# Designing a minibinder for ribosome-binding factor A

The target was bacterial ribosome-binding factor A.

Target sequence: MSRSARVGDLLIEELSDLLLREIKDPRIGFVTITEAEVSDDLRHARVYVVTHETGEERQRTLEGLQSARSYLRAALGRRLRLRYIPELTFCIDETLERGLRIHEILKSLETGEKLDGQGS

Starting minibinder: SRFLAELIKRVLRRYIESGGEDEALREELIRLARELIRRMGAEGIEFRFLLRSGRPLLAQISAKQIEGFLAFVKKNAEQLEIKSVRPVLPYHQ

Predicted structure:
């Protein structure tokens, strides 16, 4: 496991805890972190989140997370023994949505595979 | 206590197996989750899942996020396997 991957795992655990305990922004609904991609130089982290929200509710949650970045980074500095705490960027994790779409495609192929997909 | 967290885990597993369609299980989960938080004086609840891909997923929720969490579980039921449920206790307990 690379150092950037280990830092990513630490960020998931520590940010999840900070969001629960210390962030009270009413814009932020249910959200959870699925992945933290840390750059090779350890200076930047893209933090992927999921929620059930769509449209304006989702956007407000992202705005709340964005407004909390400076506070979260400072709090991470108090918790982690890193020379530099990565700058944070929050993004919606569309991989889980794509996985569900792929599962639906595979499921439809299983039910129709004997009729549609076997002729080739 | 550990019994209540284990009960939540079992009821959540059944809720997931129903594809998030069982409203009675949803209402029971809301009640049980609130009770766990209240009884333990907890900040919230930690849920650890295994995704179909084999990757772990950590969700930590406050009491106000219980309904949103269950909506997320319903939306993703086919990808989730519940592995553990624990209260998140205050730092100085």
């Amino acid at each position: 496991m690379s150092r950037s991957a280990r830092v990513g795992d630490l960020l998931i655990e520590e940010l999840s805890d900070l969001l629960l305990r210390e962030i009270k922004d009413p814009r932020i609904g249910f959200v959870t972190i699925t992945e933290a991609e840390v750059s090779d130089d350890l200076r930047h982290a893209r933090v992927y989140v999921v929620t059930h929200e769509t449209g304006e509710e989702r956007q407000r949650t992202l705005e709340g997370l964005q407004s909390a970045r400076s506070y979260l980074r400072a709090a991470l500095g108090r918790r982690l023994r890193l020379r530099y705490i990565p700058e944070l960027t929050f993004c919606i994790d569309e991989t889980l949505e794509r996985g569900l779409r792929i599962h639906e495609i595979l499921k439809s192929l299983e039910t129709g595979e004997k009729l549609d997909g076997q002729g080739s | 206590s550990r019994f209540l967290a284990e009960l939540i885990k079992r009821v959540l597993r059944r809720y997931i197996e129903s594809g998030g369609e069982d409203e009675a299980l949803r209402e029971e989960l809301i009640r049980l989750a609130r009770e766990l938080i209240r009884r333990m004086g907890a900040e919230g609840i930690e849920f650890r899942f295994l995704l179909r891909s084999g990757r772990p997923l950590l969700a930590q929720i406050s009491a106000k996020q219980i309904e949103g969490f269950l909506a997320f579980v319903k939306k993703n039921a086919e990808q989730l396997e519940i592995k553990s449920v624990r209260p998140v206790l205050p730092y100085h307990q």

All structures and binding effects here are computed estimates that only experiments could confirm.

## N to H at position 76

Changing N to H at position 76 enhanced predicted binding. This position in the binder's third helix rested against the target's L96 before and after, and the histidine ring may offer that leucine a broader surface. Elsewhere, binder R55 gained a hydrogen bond to the backbone of target T34, while the binder's polar links to target H103 and K107 disappeared. This mutant became the template, the design on which further changes were made.

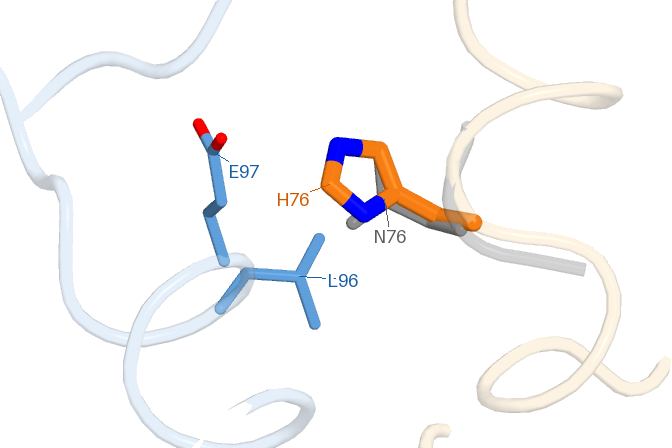
N to H at position 76 near target L96 and E97, with the old side chain in gray, the new one in orange and target residues in blue. Throughout, dashed lines are the polar contacts of just the one model drawn; the description keeps to bonds found in a majority of the models.

## S to F at position 62

Swapping S for F at position 62 made the binder far less sticky toward the target in the prediction. The loop serine had only grazed target L20, and with phenylalanine the binder could not be placed reliably. A large ring may not fit here.

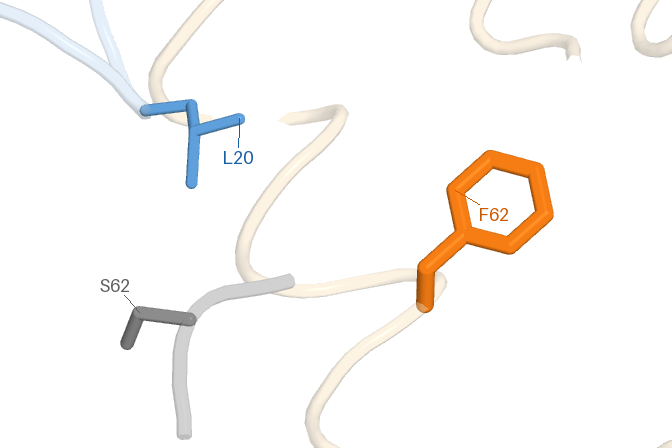
S to F at position 62 near target L20, with the mutant laid onto the template's pose.

## E to T at position 81

The mutant with E to T at position 81 showed poorer predicted binding. Neither side chain made lasting contact with the target from this spot in the third strand. Binder E78 regained target H103, while hydrogen bonds from binder R55 to target T34 and binder Y91 to target D17 were lost. Any effect was probably indirect.

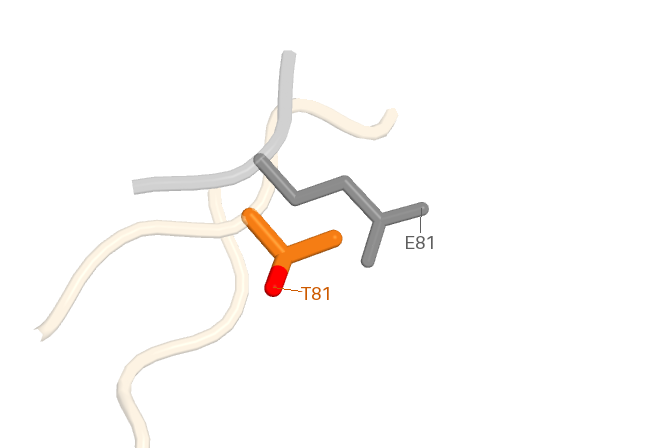
E to T at position 81, with no target residue close enough to draw.

## F to M at position 69, E to M at position 78 and L to M at position 89

With methionine at positions 69, 78 and 89, predicted binding diminished. In the third helix, M69 lay against target F30 as the phenylalanine had, and M78 settled against target L100 and H103, where the glutamate had only brushed L100. In a loop, M89 kept the backbone hydrogen bond to target R21. Binder R55 lost its bond to target T34. The added packing brought no net gain, and no single change can be blamed.

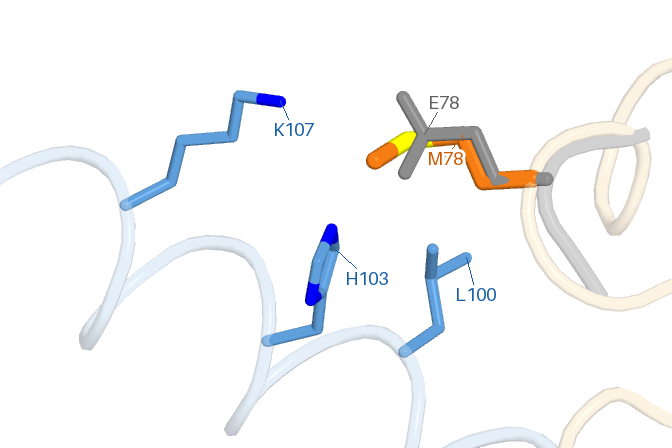
E to M at position 78 near target L100, H103 and K107.

## L to M at position 58

Changing L to M at position 58 left the modelled binder less sticky. Both residues, in the second strand, nestled against target E13 and S16 and made a backbone hydrogen bond to target T32. Binder E43 even gained contact with target R21. The contacts do not explain the decline, though flexible methionine may cost more to hold in place.

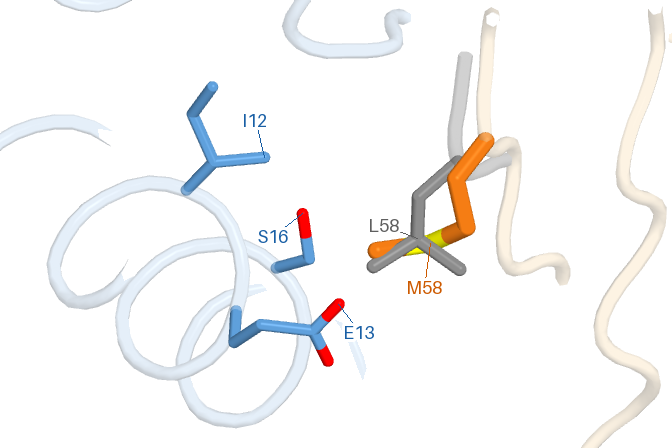
L to M at position 58 near target I12, E13 and S16.

## L to V at position 58

The mutant with L to V at position 58 showed much poorer predicted binding. Valine kept the backbone bond to target T32 but no longer reached target E13 or S16. The salt bridge from binder R48 to target E13 also broke, although binder A59 gained contact with target F30. With methionine also falling short, this site seemed to need both leucine's reach and its shape.

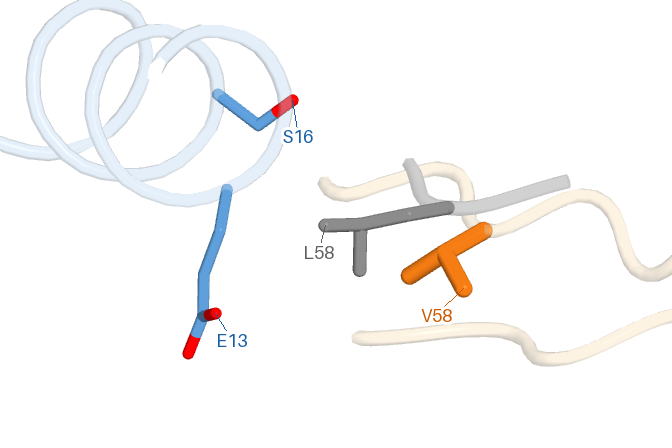
L to V at position 58 near target E13 and S16.

## Y to F at position 91

With Y to F at position 91, predicted binding fell sharply. The loop tyrosine had leaned on target R21 and hydrogen-bonded to target D17 and R79. Phenylalanine still met R21 but, lacking a hydroxyl, could not make those bonds, which probably explains much of the loss. Binder R55 also let go of target T34.

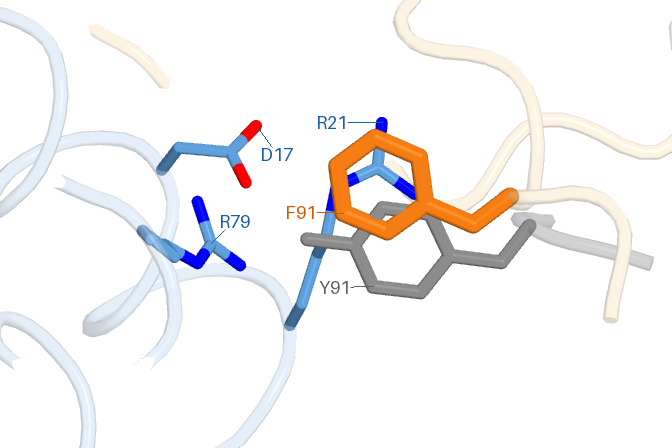
Y to F at position 91 near target D17, R21 and R79.

## I to Y at position 61

Replacing I with Y at position 61 made the binder much less sticky in the model. This second-strand position stayed against target F30, but binder Q65 and R55 lost their hydrogen bonds to the backbone of target G29 and T32's neighbor T34, respectively. New contacts with target T32, D93 and H103 did not compensate. The bulkier ring may have nudged the binder out of its seat.

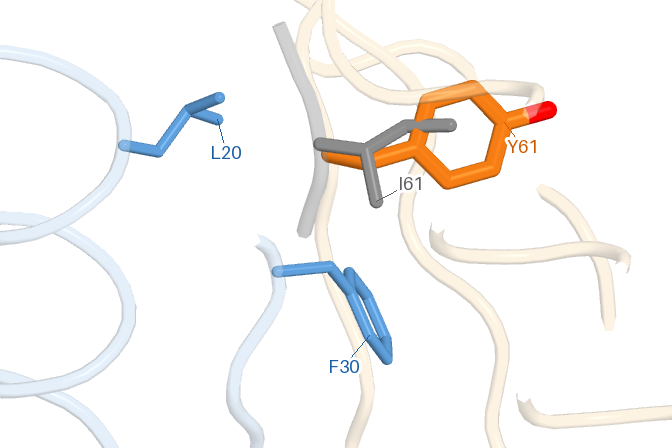
I to Y at position 61 near target L20 and F30.

## L to V at position 57

The mutant with L to V at position 57 showed far poorer predicted binding. Leucine had reached from the second strand to target T34, whereas valine only skimmed target T32 and T34. In the third helix, binder G68 lost its backbone bond to target H52, and binder F72 traded target L96 for T32. Shortening the side chain apparently loosened the fit beyond its own site.

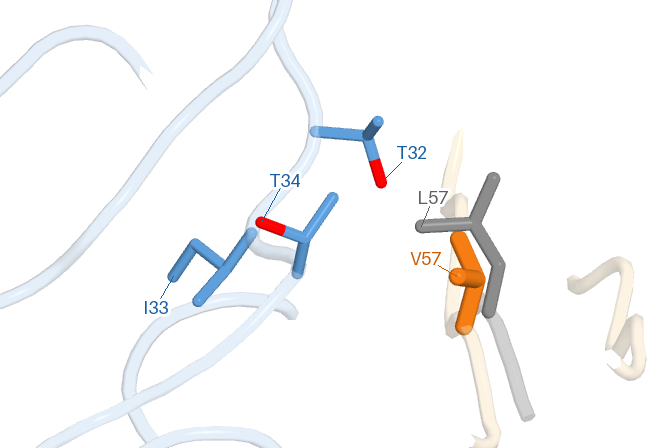
L to V at position 57 near target T32, I33 and T34.

## R to E at position 48

Changing R to E at position 48 greatly diminished predicted binding. The first-strand arginine had formed a salt bridge with target E13. Glutamate found no stable partner and was probably repelled by that like charge. Binder L58 also came away from target E13 and S16, and new contacts with target R21 and H103 did not offset the losses.

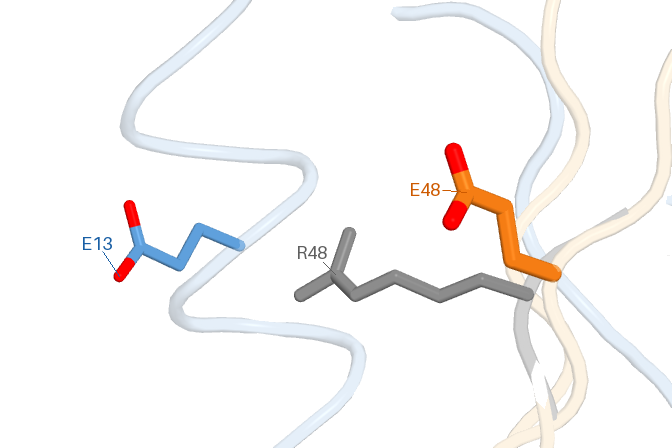
R to E at position 48 near target E13.

## A to T at position 59

Swapping A for T at position 59 rendered the binder stickier in the prediction. Alanine, in the second strand, had hardly reached target F30 and T32. Threonine sat against both and hydrogen-bonded to T32. Its methyl and hydroxyl groups seemed well matched to a patch that is part greasy and part polar. This mutant became the template, carrying H76 and T59.

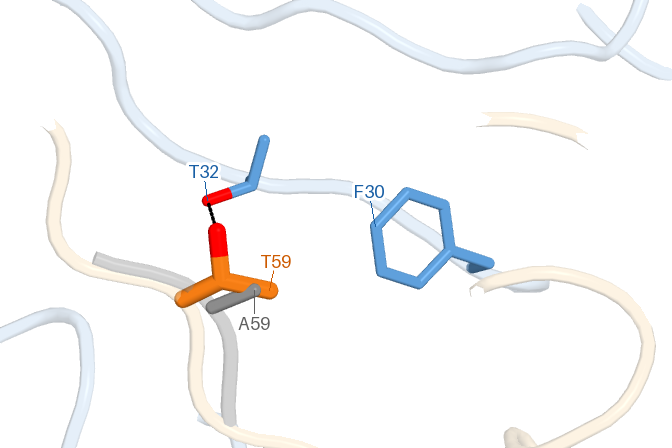
A to T at position 59 near target F30 and T32.

## Y to L at position 91

The mutant with Y to L at position 91 showed poorer predicted binding. In this template the tyrosine's only steady contact was with target R21, which leucine kept, so the contacts leave the drop unexplained. Still, both replacements tried here lacked the hydroxyl and both fared worse, suggesting that it mattered.

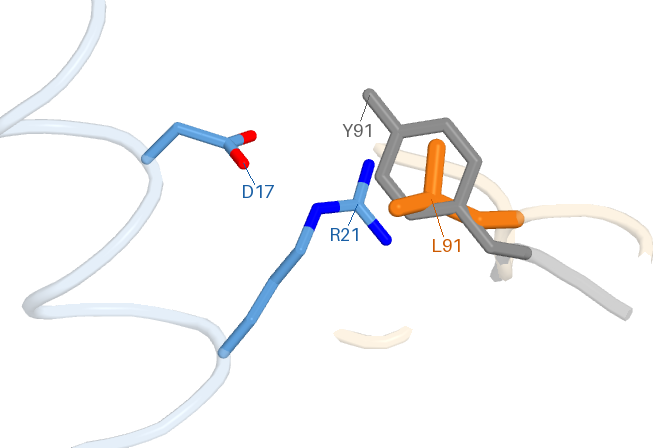
Y to L at position 91 near target D17 and R21.

## R to A at position 55

With R to A at position 55, predicted binding weakened. In this template the second-strand arginine formed a salt bridge with target E35. Alanine, short and uncharged, had no lasting contact, and losing that attraction was the likely cost.

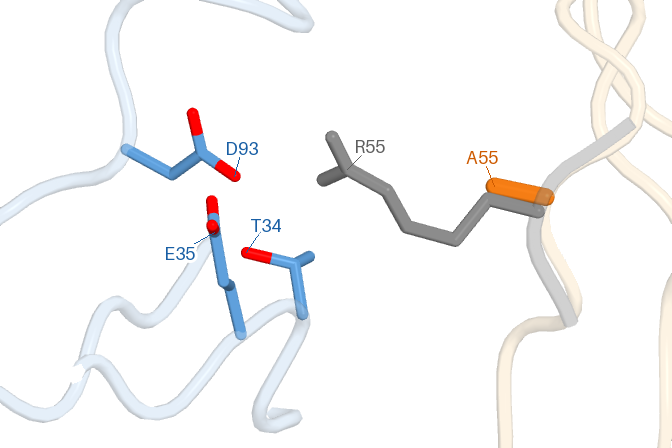
R to A at position 55 near target T34, E35 and D93.

## R to K at position 34, Q to L at position 60 and H to N at position 92

Together, R to K at position 34, Q to L at position 60 and H to N at position 92 made the modelled binder stickier. Positions 34, in the second helix, and 92, in a loop, had no steady hold on the target before or after. In the second strand, Q60 had touched target L20, while L60 covered both S16 and L20. A hydrophobic side chain beside that leucine is a plausible source of the gain, but it was never tested alone. All three changes joined the template.

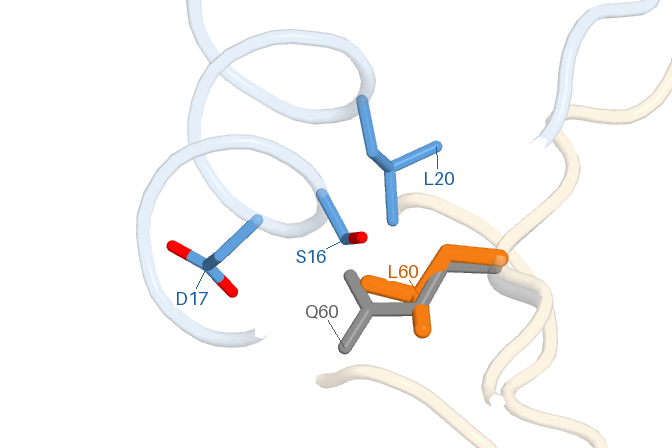
Q to L at position 60 near target S16, D17 and L20.

## G to L at position 44

The mutant with G to L at position 44 showed much poorer predicted binding. The first-strand glycine had lightly touched target L20, and leucine left the binder without a dependable placement. There may be no room for such a side chain, or the fold may need glycine's backbone freedom.

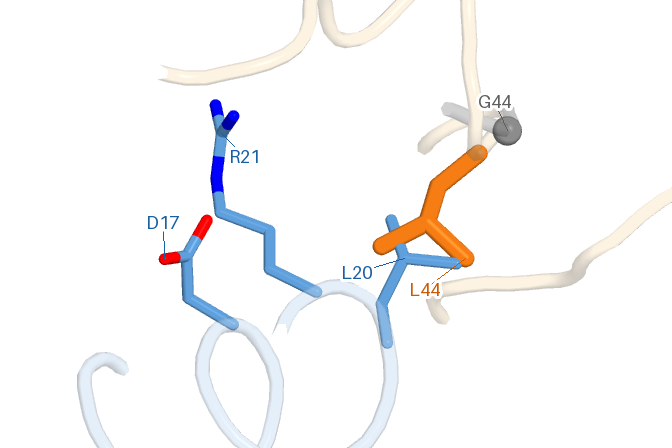
G to L at position 44 near target D17, L20 and R21, with the mutant laid onto the template's pose.

## R to P at position 48, L to M at position 58 and F to V at position 72

Combining R to P at position 48, L to M at position 58 and F to V at position 72 sharply diminished predicted binding. No convincing arrangement of the complex emerged. In the template, binder R48 and L58 had engaged target E13, and binder F72 had pressed against target F30, T32 and V50. Proline removes the charge and tends to disrupt strands, methionine at 58 had already fared worse alone, and valine fills less space than phenylalanine. Their shares of the loss cannot be separated.

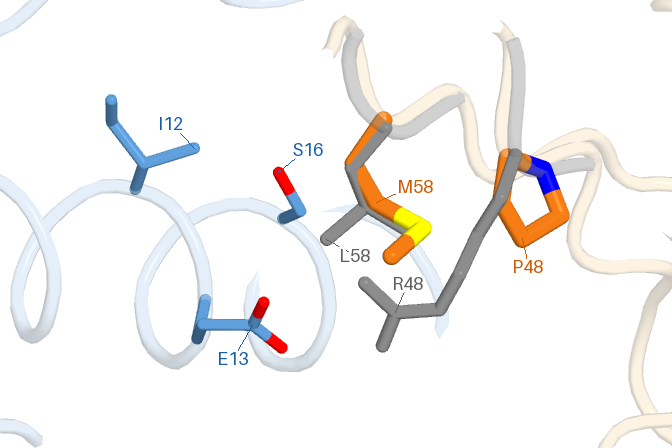
R to P at position 48 and L to M at position 58 near target I12, E13 and S16, with the mutant laid onto the template's pose.

## S to W at position 62

Changing S to W at position 62 left the binder far less sticky in the prediction. Tryptophan lay against target L20, which serine had only grazed, and binder R52 picked up target H103. These added contacts do not account for the drop. Since phenylalanine also fared badly, this loop may not tolerate large aromatic residues.

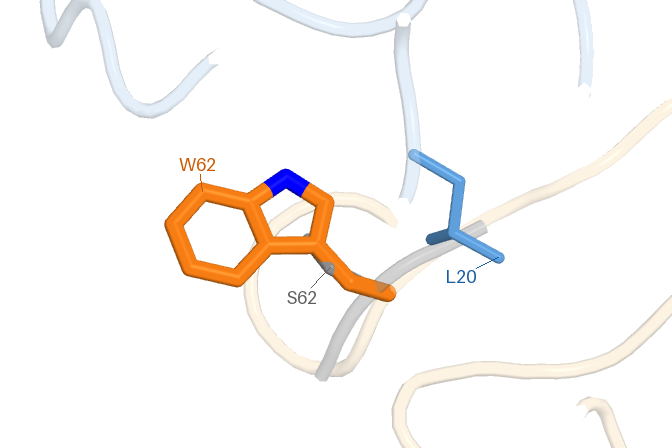
S to W at position 62 near target L20.

## E to Q at position 43

The mutant with E to Q at position 43 showed essentially unchanged predicted binding. The first-strand glutamate had rested on target L20, whereas glutamine hydrogen-bonded to target R21, and binder R55 regained its salt bridge with target E35. The negative charge seemed dispensable, but the template kept E43.

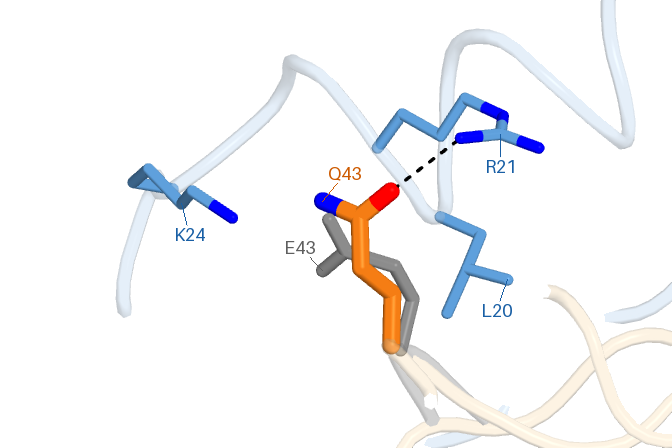
E to Q at position 43 near target L20, R21 and K24.

## The final design

The best design carried K34, T59, L60, H76 and N92. It was predicted to bind far better than the starting minibinder, with a confidently modelled interface.

Final sequence: SRFLAELIKRVLRRYIESGGEDEALREELIRLAKELIRRMGAEGIEFRFLLRSGRPLLTLISAKQIEGFLAFVKKHAEQLEIKSVRPVLPYNQ

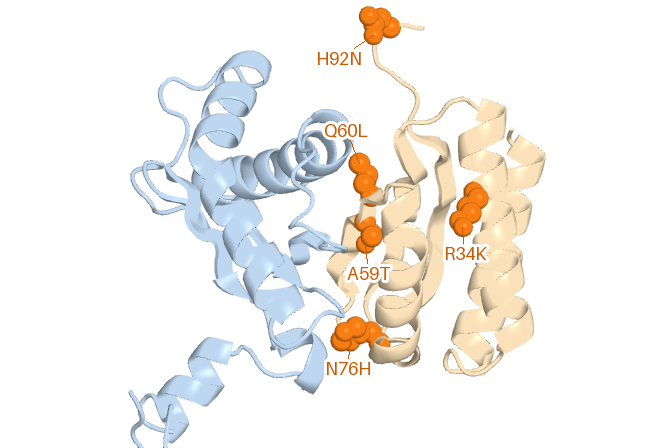
The final complex, with the target in pale blue, the binder in pale orange and side chains that differ from the start as orange spheres.

## What this target wants from a binder

The predictions favored a closely fitted second strand at the heart of the interface. That meant leucine at binder position 57 against target T34, leucine at 58 against target E13 with a backbone bond to T32, threonine at 59 against target F30 and T32, and isoleucine at 61 against target F30. Leucine at 60, beside target S16 and L20, belonged to a favorable set of changes.

In the binder's third helix, histidine at 76 was preferred to asparagine beside target L96. Binder F69 and F72 covered target F30, though neither was changed alone. Among polar contacts, the predictions favored arginine at binder positions 48 and 55, for target E13 and E35, and tyrosine at 91 for target D17, R21 and R79.

They argued against shortening the binder's leucines at 57 and 58, putting methionine at 58, reversing the charge at 48, removing it at 55 or losing the hydroxyl at 91. Threonine at 81 was also disfavored, despite its distance from the target. Extra bulk fared badly at 44, 61 and 62, so a hydrophobic neighbor on the target was not reason enough to enlarge a side chain.